A helical minibinder against a DNA repair methyltransferase

A tryptophan stood at one side of the binding site on the target, the methylated-DNA--[protein]-cysteine S-methyltransferase of a Syntrophomonadaceae bacterium. Near it lay helices bearing leucines and a phenylalanine, and loops with exposed backbone. Every structure and binding outcome described here was computed, and none came from experiment.

Target sequence: MKEAFRQLELYLAGKLKRFDLPLKAEGTPFMKKVWEKLVEVPYGTTASYKDLAIASGNPKAVRAVGMANARNPIAIFIPCHRIIGTNGKLVGYGGGLELKTWLLDMEASHSLEELPGR

Starting binder, 79 residues: MFTKEDLKELAKEIKDSDDLIKKILEVLDEIDDENQRLLSQALVILAMIRLALSSGSGKVSDKQIKRYIKFLKKIVKNQ

Modelled complex:
Amino acid sequence: MKEAFRQLELYLAGKLKRFDLPLKAEGTPFMKKVWEKLVEVPYGTTASYKDLAIASGNPKAVRAVGMANARNPIAIFIPCHRIIGTNGKLVGYGGGLELKTWLLDMEASHSLEELPGR
Amino acid sequence: MFTKEDLKELAKEIKDSDDLIKKILEVLDEIDDENQRLLSQALVILAMIRLALSSGSGKVSDKQIKRYIKFLKKIVKNQ
Repeated sequence: MKEAFRQLELYLAGKLKRFDLPLKAEGTPFMKKVWEKLVEVPYGTTASYKDLAIASGNPKAVRAVGMANARNPIAIFIPCHRIIGTNGKLVGYGGGLELKTWLLDMEASHSLEELPGR
Repeated sequence: MFTKEDLKELAKEIKDSDDLIKKILEVLDEIDDENQRLLSQALVILAMIRLALSSGSGKVSDKQIKRYIKFLKKIVKNQ
């Protein structure tokens, strides 16, 4: 718990962009594949449900990806907030759309600080 | 995995005011101890609160903390 909280504080301050924690998420093999690929979505970026369906080995499984994302038991550490609708629209998120927006805005603000010429 | 008791211990370590800590603890008590998704979201919100307190801007910090407590109440309400 203390190490997870320490990394969270660094993450929120923009000083840590990848978590390094021995976290386990139980689920079906497909759900675990989705979560593995979701972890690979970089800080300050987003992926669509379709992108994750393709990356998880079943391009047609968009609804199943949505269900896997909704059942993510380690929210934010497995970055469920970085998945968006195919049209770029923010869609439902456990814990409310306001938290998702806050996290995405926070990540974007620290990613812009790293870009030259801004 | 995260436990409710660990979250409560972290909330007590925020050490800003007894009224704030008491309010946070009351909301955390309503989380189902088996709901790992909510516990992880609550942990993130606690970190957001502690970061806002350490930023040192009193009025801005108070508004942010009220907003973050609303986030916490919302995840519990939607449980």

The binder met the target mainly through its third and fourth helices. Each trial mutated the template, meaning the best design so far. Mutated positions always belong to the binder, and the partners they touch belong to the target.

Trial 1 combined L43I, V44L, Y68I and K74R. L43 had touched the target's M1, F5, L8 and F77, V44 lay against L8 and I76, Y68 hydrogen bonded to W102, and K74 paired with E98. The predicted result was a large loss of binding. R74 kept the salt bridge and L44 reached L12 and L103, but I43 lost F77 and I68 had no stable partner. Losing the tyrosine's bond may have contributed, as may the loss of backbone hydrogen bonds made by the binder's R37.

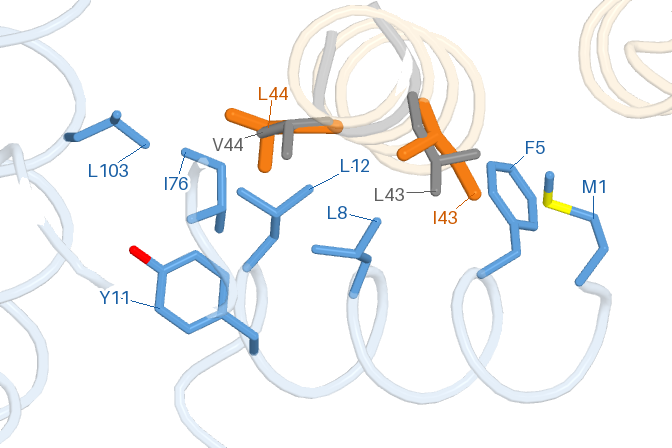
V44L and L43I near target F5, L8, L12 and I76, with old side chains gray, new ones orange and target residues blue. These views use one predicted model apiece and draw its polar contacts as dashes; some don't hold up in repeat predictions, and the text doesn't count them.

Trial 2 introduced R37Q, Q41H, V44P and F71M. R37 had bonded to the backbone of N69, N72 and P73, and Q41 to that of G94; V44 touched L8 and I76, and F71 touched E98, L99 and W102. With these mutations, the modelled binder held the target more firmly, and it became the template. Q37 bonded to the backbone of R71, while H41 lay against A75, Y93, G94 and G95. P44 kept only I76, and M71 kept E98 and L99. The flat histidine ring may have suited the glycine-rich loop, although no mutation could be credited alone.

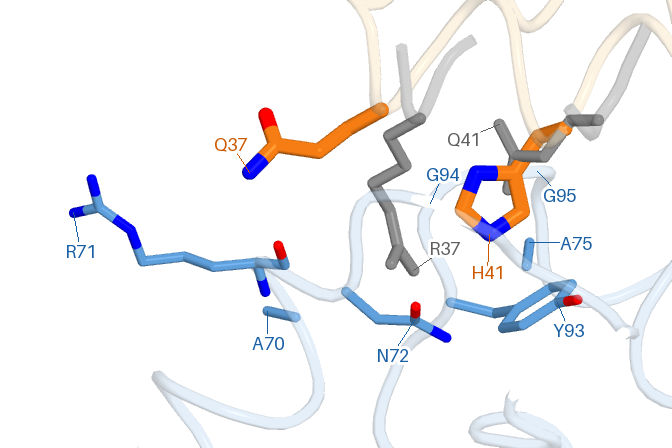
R37Q and Q41H beside target R71, A75 and Y93 to G95.

Trial 3 paired L51R with Y68F. L51 had rested on E9 and L12, and Y68 both touched W102 and hydrogen bonded to it. The pair was predicted to be detrimental to binding. R51 touched L12 and A13 without forming a salt bridge to E9, and F68, lacking a hydroxyl, kept the contact but not the bond. Either change could have been responsible.

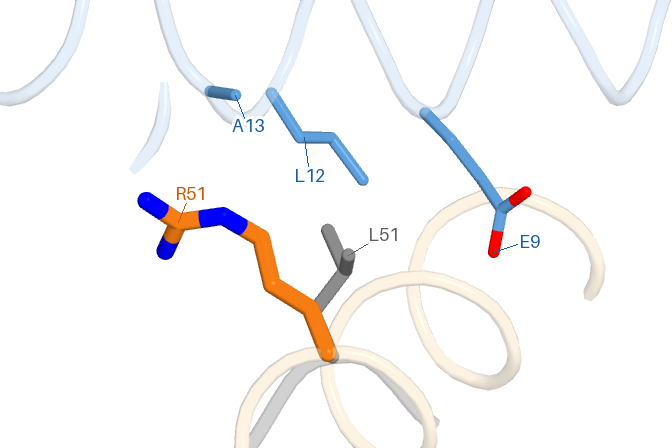
L51R beside target E9, L12 and A13.

Trial 4 made L43V and M48E. L43 had covered F5 and L8, while M48 spanned L12, L99 and W102. The computed result was a severe loss of binding. V43 reached only L8, and E48 only W102. Shortening one hydrophobic side chain and placing a carboxylate among leucines probably both carried a cost.

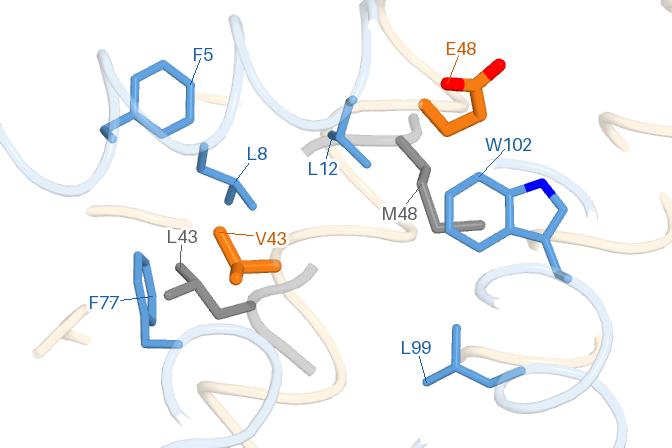
M48E and L43V among target F5, L8, L12, L99 and W102.

Trial 5 tested F2I, L10Q, H41G and R50Q. F2, L10 and R50 had all touched F5, with R50 also pairing with E9, and H41 had lain along A75 and Y93 to G95. So altered, the binder was predicted to hold the target far less firmly. It could not be placed reliably, so its contacts were unknown. Disturbing three partners of F5 while removing the histidine ring plausibly weakened two regions at once.

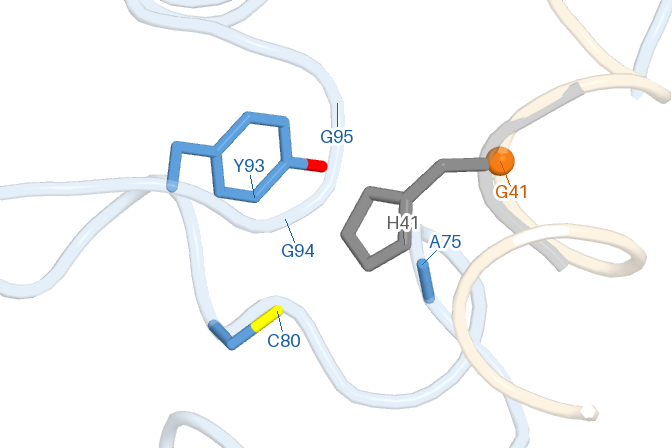
H41G, laid onto the template's pose, near target A75 and Y93 to G95.

Trial 6 brought Q36K, R50K, Y68W and I75S. Q36 had only grazed P73, R50 engaged F5 and E9, Y68 bonded to W102, and I75 touched G95. The set was predicted to be highly detrimental. K36 stayed marginal, K50 kept the salt bridge but left F5, and neither W68 nor S75 had a lasting partner. Preserving the charge at 50 thus did not preserve its packing, one of several possible causes.

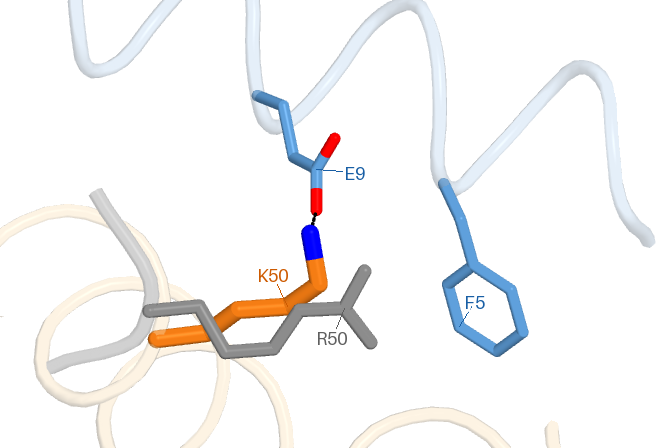
R50K beside target F5 and E9.

Trial 7 made the single mutation F2V, at a loop residue that had touched the target's M1, A4 and F5. The expected result was a loss of binding. V2 retained only the target's M1, suggesting that valine was too short to cover the surface reached by the aromatic ring.

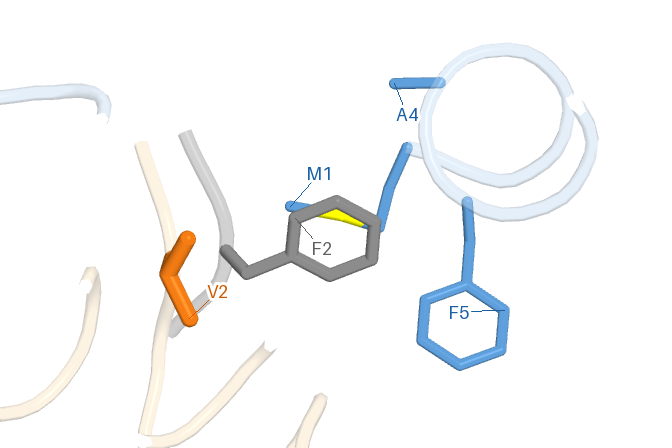
F2V beside target M1, A4 and F5.

Trial 8 combined D6M, M48E, L51D and I75V. D6 had brushed the target's M1, M48 bridged L12, L99 and W102, L51 touched E9 and L12, and I75 met G95. With these mutations, the modelled binder held the target much less firmly. M6 settled against the target's M1 and V75 kept G95, but E48 again lost both leucines, and D51 sat close to E9. Lost hydrophobic contact and repulsion between like charges were the likely penalties.

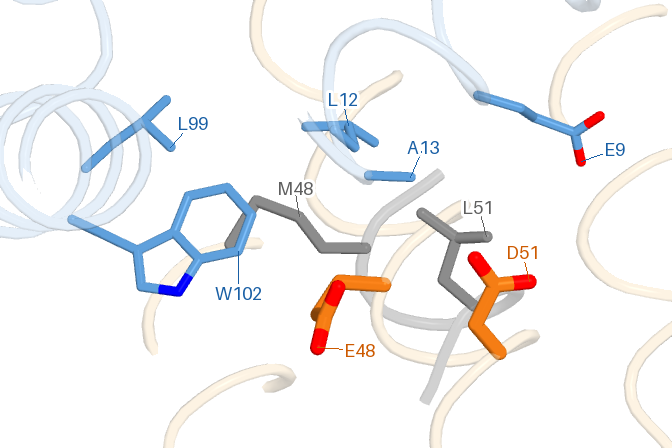
M48E and L51D near target E9, L12, L99 and W102.

Trial 9 paired M1Y with S40F. The binder's M1 had touched P73, and S40 had touched I74. The pair was predicted to harm binding greatly. Y1 found no consistent partner, while F40 still met only I74. A large ring may have fitted poorly so near the target's loop, but its effect could not be separated from that of M1Y.

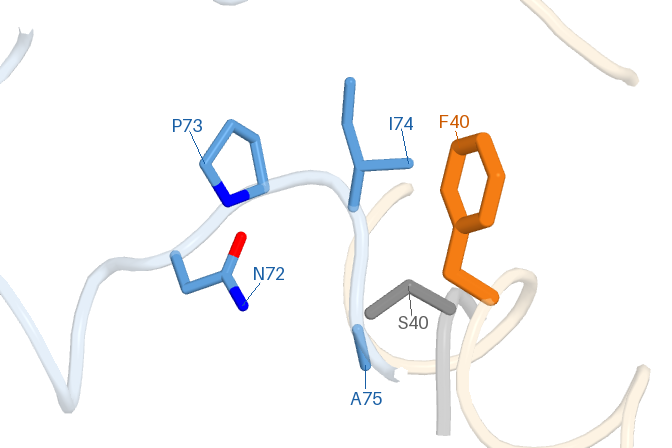
S40F beside target N72 to A75.

Trial 10 tested M48T alone, at the methionine spanning L12, L99 and W102. The computed result was a large loss of binding. T48 touched only W102, and the binder's Y68 also lost its hydrogen bond to that tryptophan. Like glutamate, threonine failed to engage the leucines, implying that this position needed both length and nonpolar character.

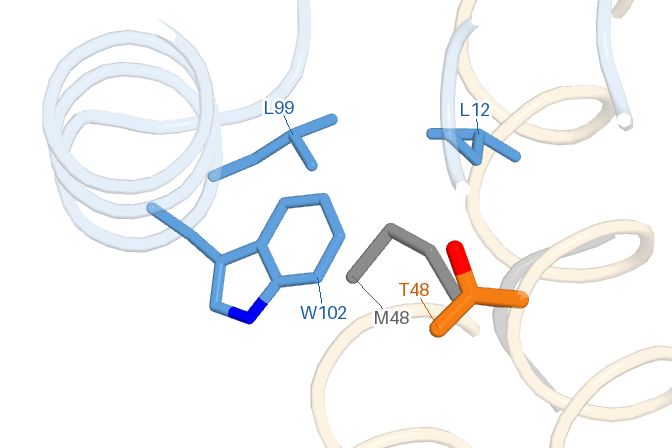
M48T beside target L12, L99 and W102.

Trial 11 made Q36L, where the glutamine had scarcely reached P73. The modelled binder held the target about as firmly, and the template was retained. L36 was equally peripheral, so its nonpolar surface probably had little to cover.

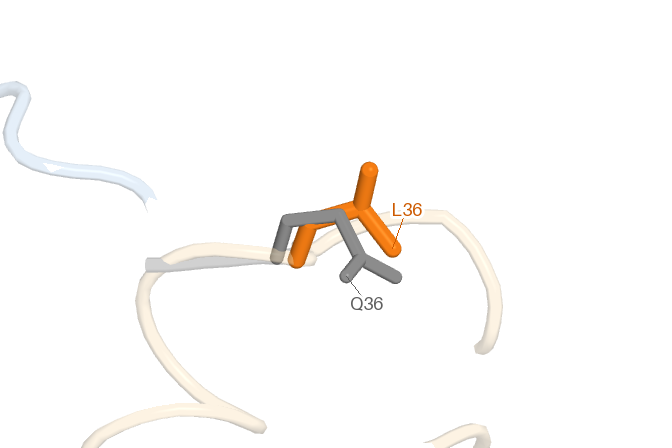
Q36L, with no target residue close enough to be drawn.

Trial 12 made S40T, at the serine lying against I74. This mutation was predicted to be beneficial and entered the template. T40 touched P73 and A75 and hydrogen bonded to the backbone of both. Its added methyl group probably supplied packing and helped orient the hydroxyl, without the bulk of phenylalanine.

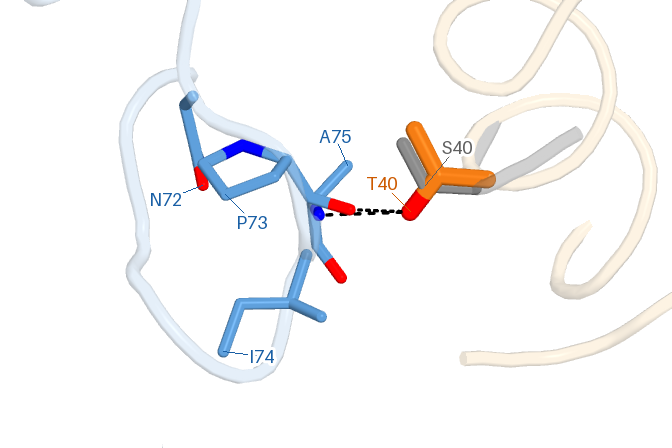
S40T beside target N72 to A75.

Trial 13 introduced M1G, F2S, L10A and E13R. The binder's M1 had grazed the target's M1 and I74, F2 and L10 both touched F5, and E13 formed a salt bridge with the target's K2. The predicted result was a steep loss of binding, and no reliable arrangement of the complex emerged. As in trial 5, stripping hydrophobic cover from F5 was a plausible cause, here joined by a charge reversal opposite K2.

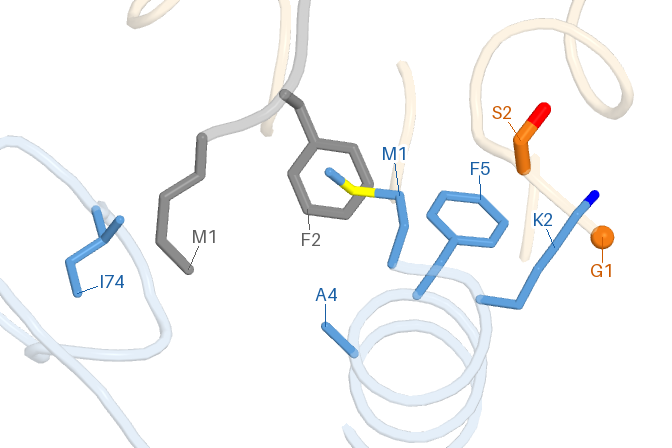
F2S and M1G, laid onto the template's pose, near target M1, A4, F5 and I74.

Trial 14 paired D16K with L51R. D16 had no regular partner, whereas L51 touched E9 and L12. With both mutations, the binder was expected to hold the target far less firmly. K16 made no stable contact, R51 again met L12 and A13, and the binder's F2 shifted from A4 and F5 to I74 and F77. Arginine at 51 was the likelier culprit, since only that mutation lay in the interface.

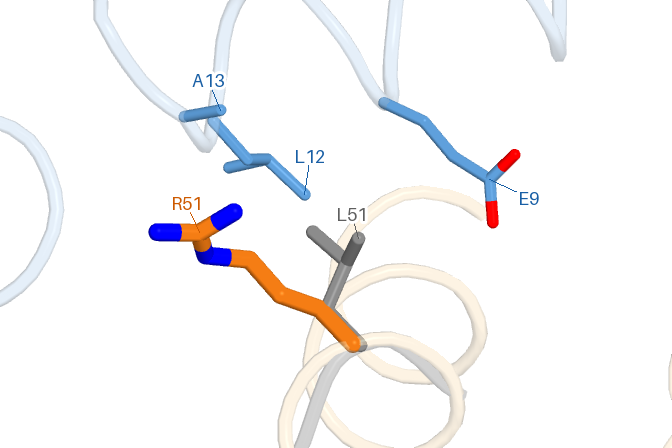
L51R near target E9, L12 and A13.

Trial 15 made I45L and K70R. I45 had touched L99, and K70 had no persistent target contact. The pair was predicted to be beneficial, and both were carried forward. L45 still touched L99 and R70 remained unengaged, so the contacts did not explain the gain. Leucine's greater preference for helices may have helped.

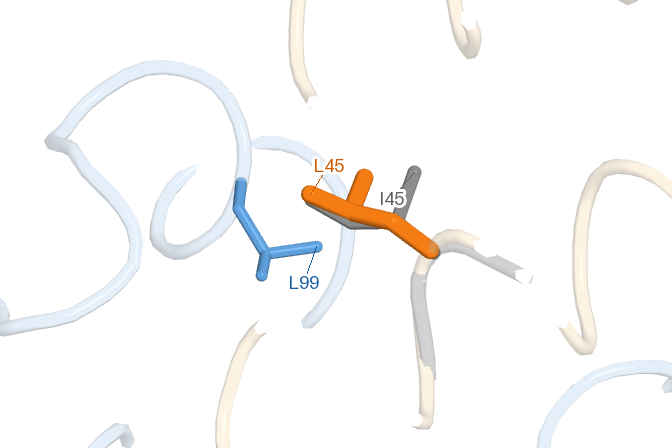
I45L beside target L99.

Trial 16 combined L51R, at the leucine touching E9 and L12, with K66R, at a lysine with no steady partner. The computed result was a large loss of binding. R66 stayed clear of the target, and R51 once more met L12 and A13 without pairing with E9. Although never tested alone, L51R had accompanied three different mutations and lost ground each time, suggesting that charge was unwelcome beside L12.

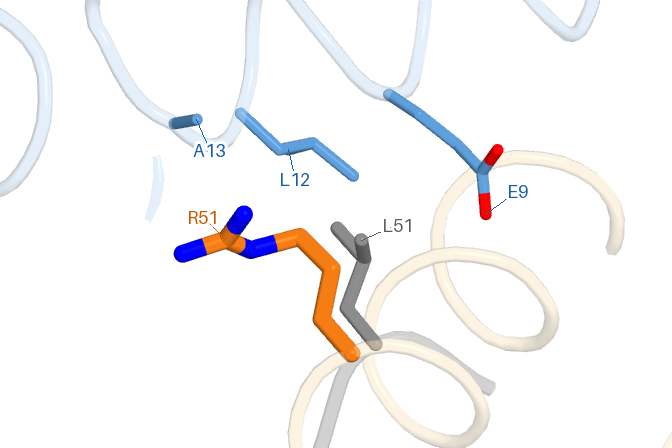
L51R with target E9, L12 and A13.

The best design was that of trial 15, carrying R37Q, S40T, Q41H, V44P, I45L, K70R and F71M. It was predicted to bind far better than the starting binder, with a confidently modelled interface.

Final binder: MFTKEDLKELAKEIKDSDDLIKKILEVLDEIDDENQQLLTHALPLLAMIRLALSSGSGKVSDKQIKRYIRMLKKIVKNQ

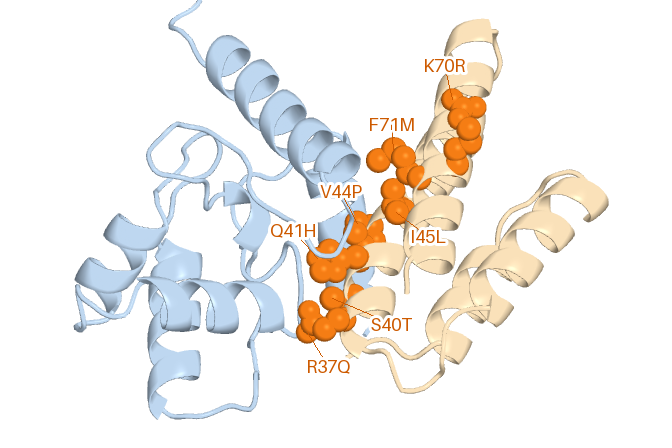
The final complex, with the target pale blue, the binder pale orange and side chains that differ from the start as orange spheres.

The predictions favored a binder that covered the target's hydrophobic helices and hydrogen bonded to its loop backbone. Single mutations gave the clearest evidence: long, nonpolar M48 across the target's L12, L99 and W102, aromatic F2 over its A4 and F5, and small, hydroxyl-bearing T40 against its P73 and A75. Combined mutations gave weaker support for binder leucines at 10, 43, 45 and 51, Q37 and H41 along the target's loops, Y68 bonded to W102, and R50 engaging both F5 and E9. Position 36 tolerated leucine. The predictions disfavored smaller side chains at 2 and 48 and, less certainly, charge at 48 or 51, bulk at 40 and the loss of tyrosine at 68.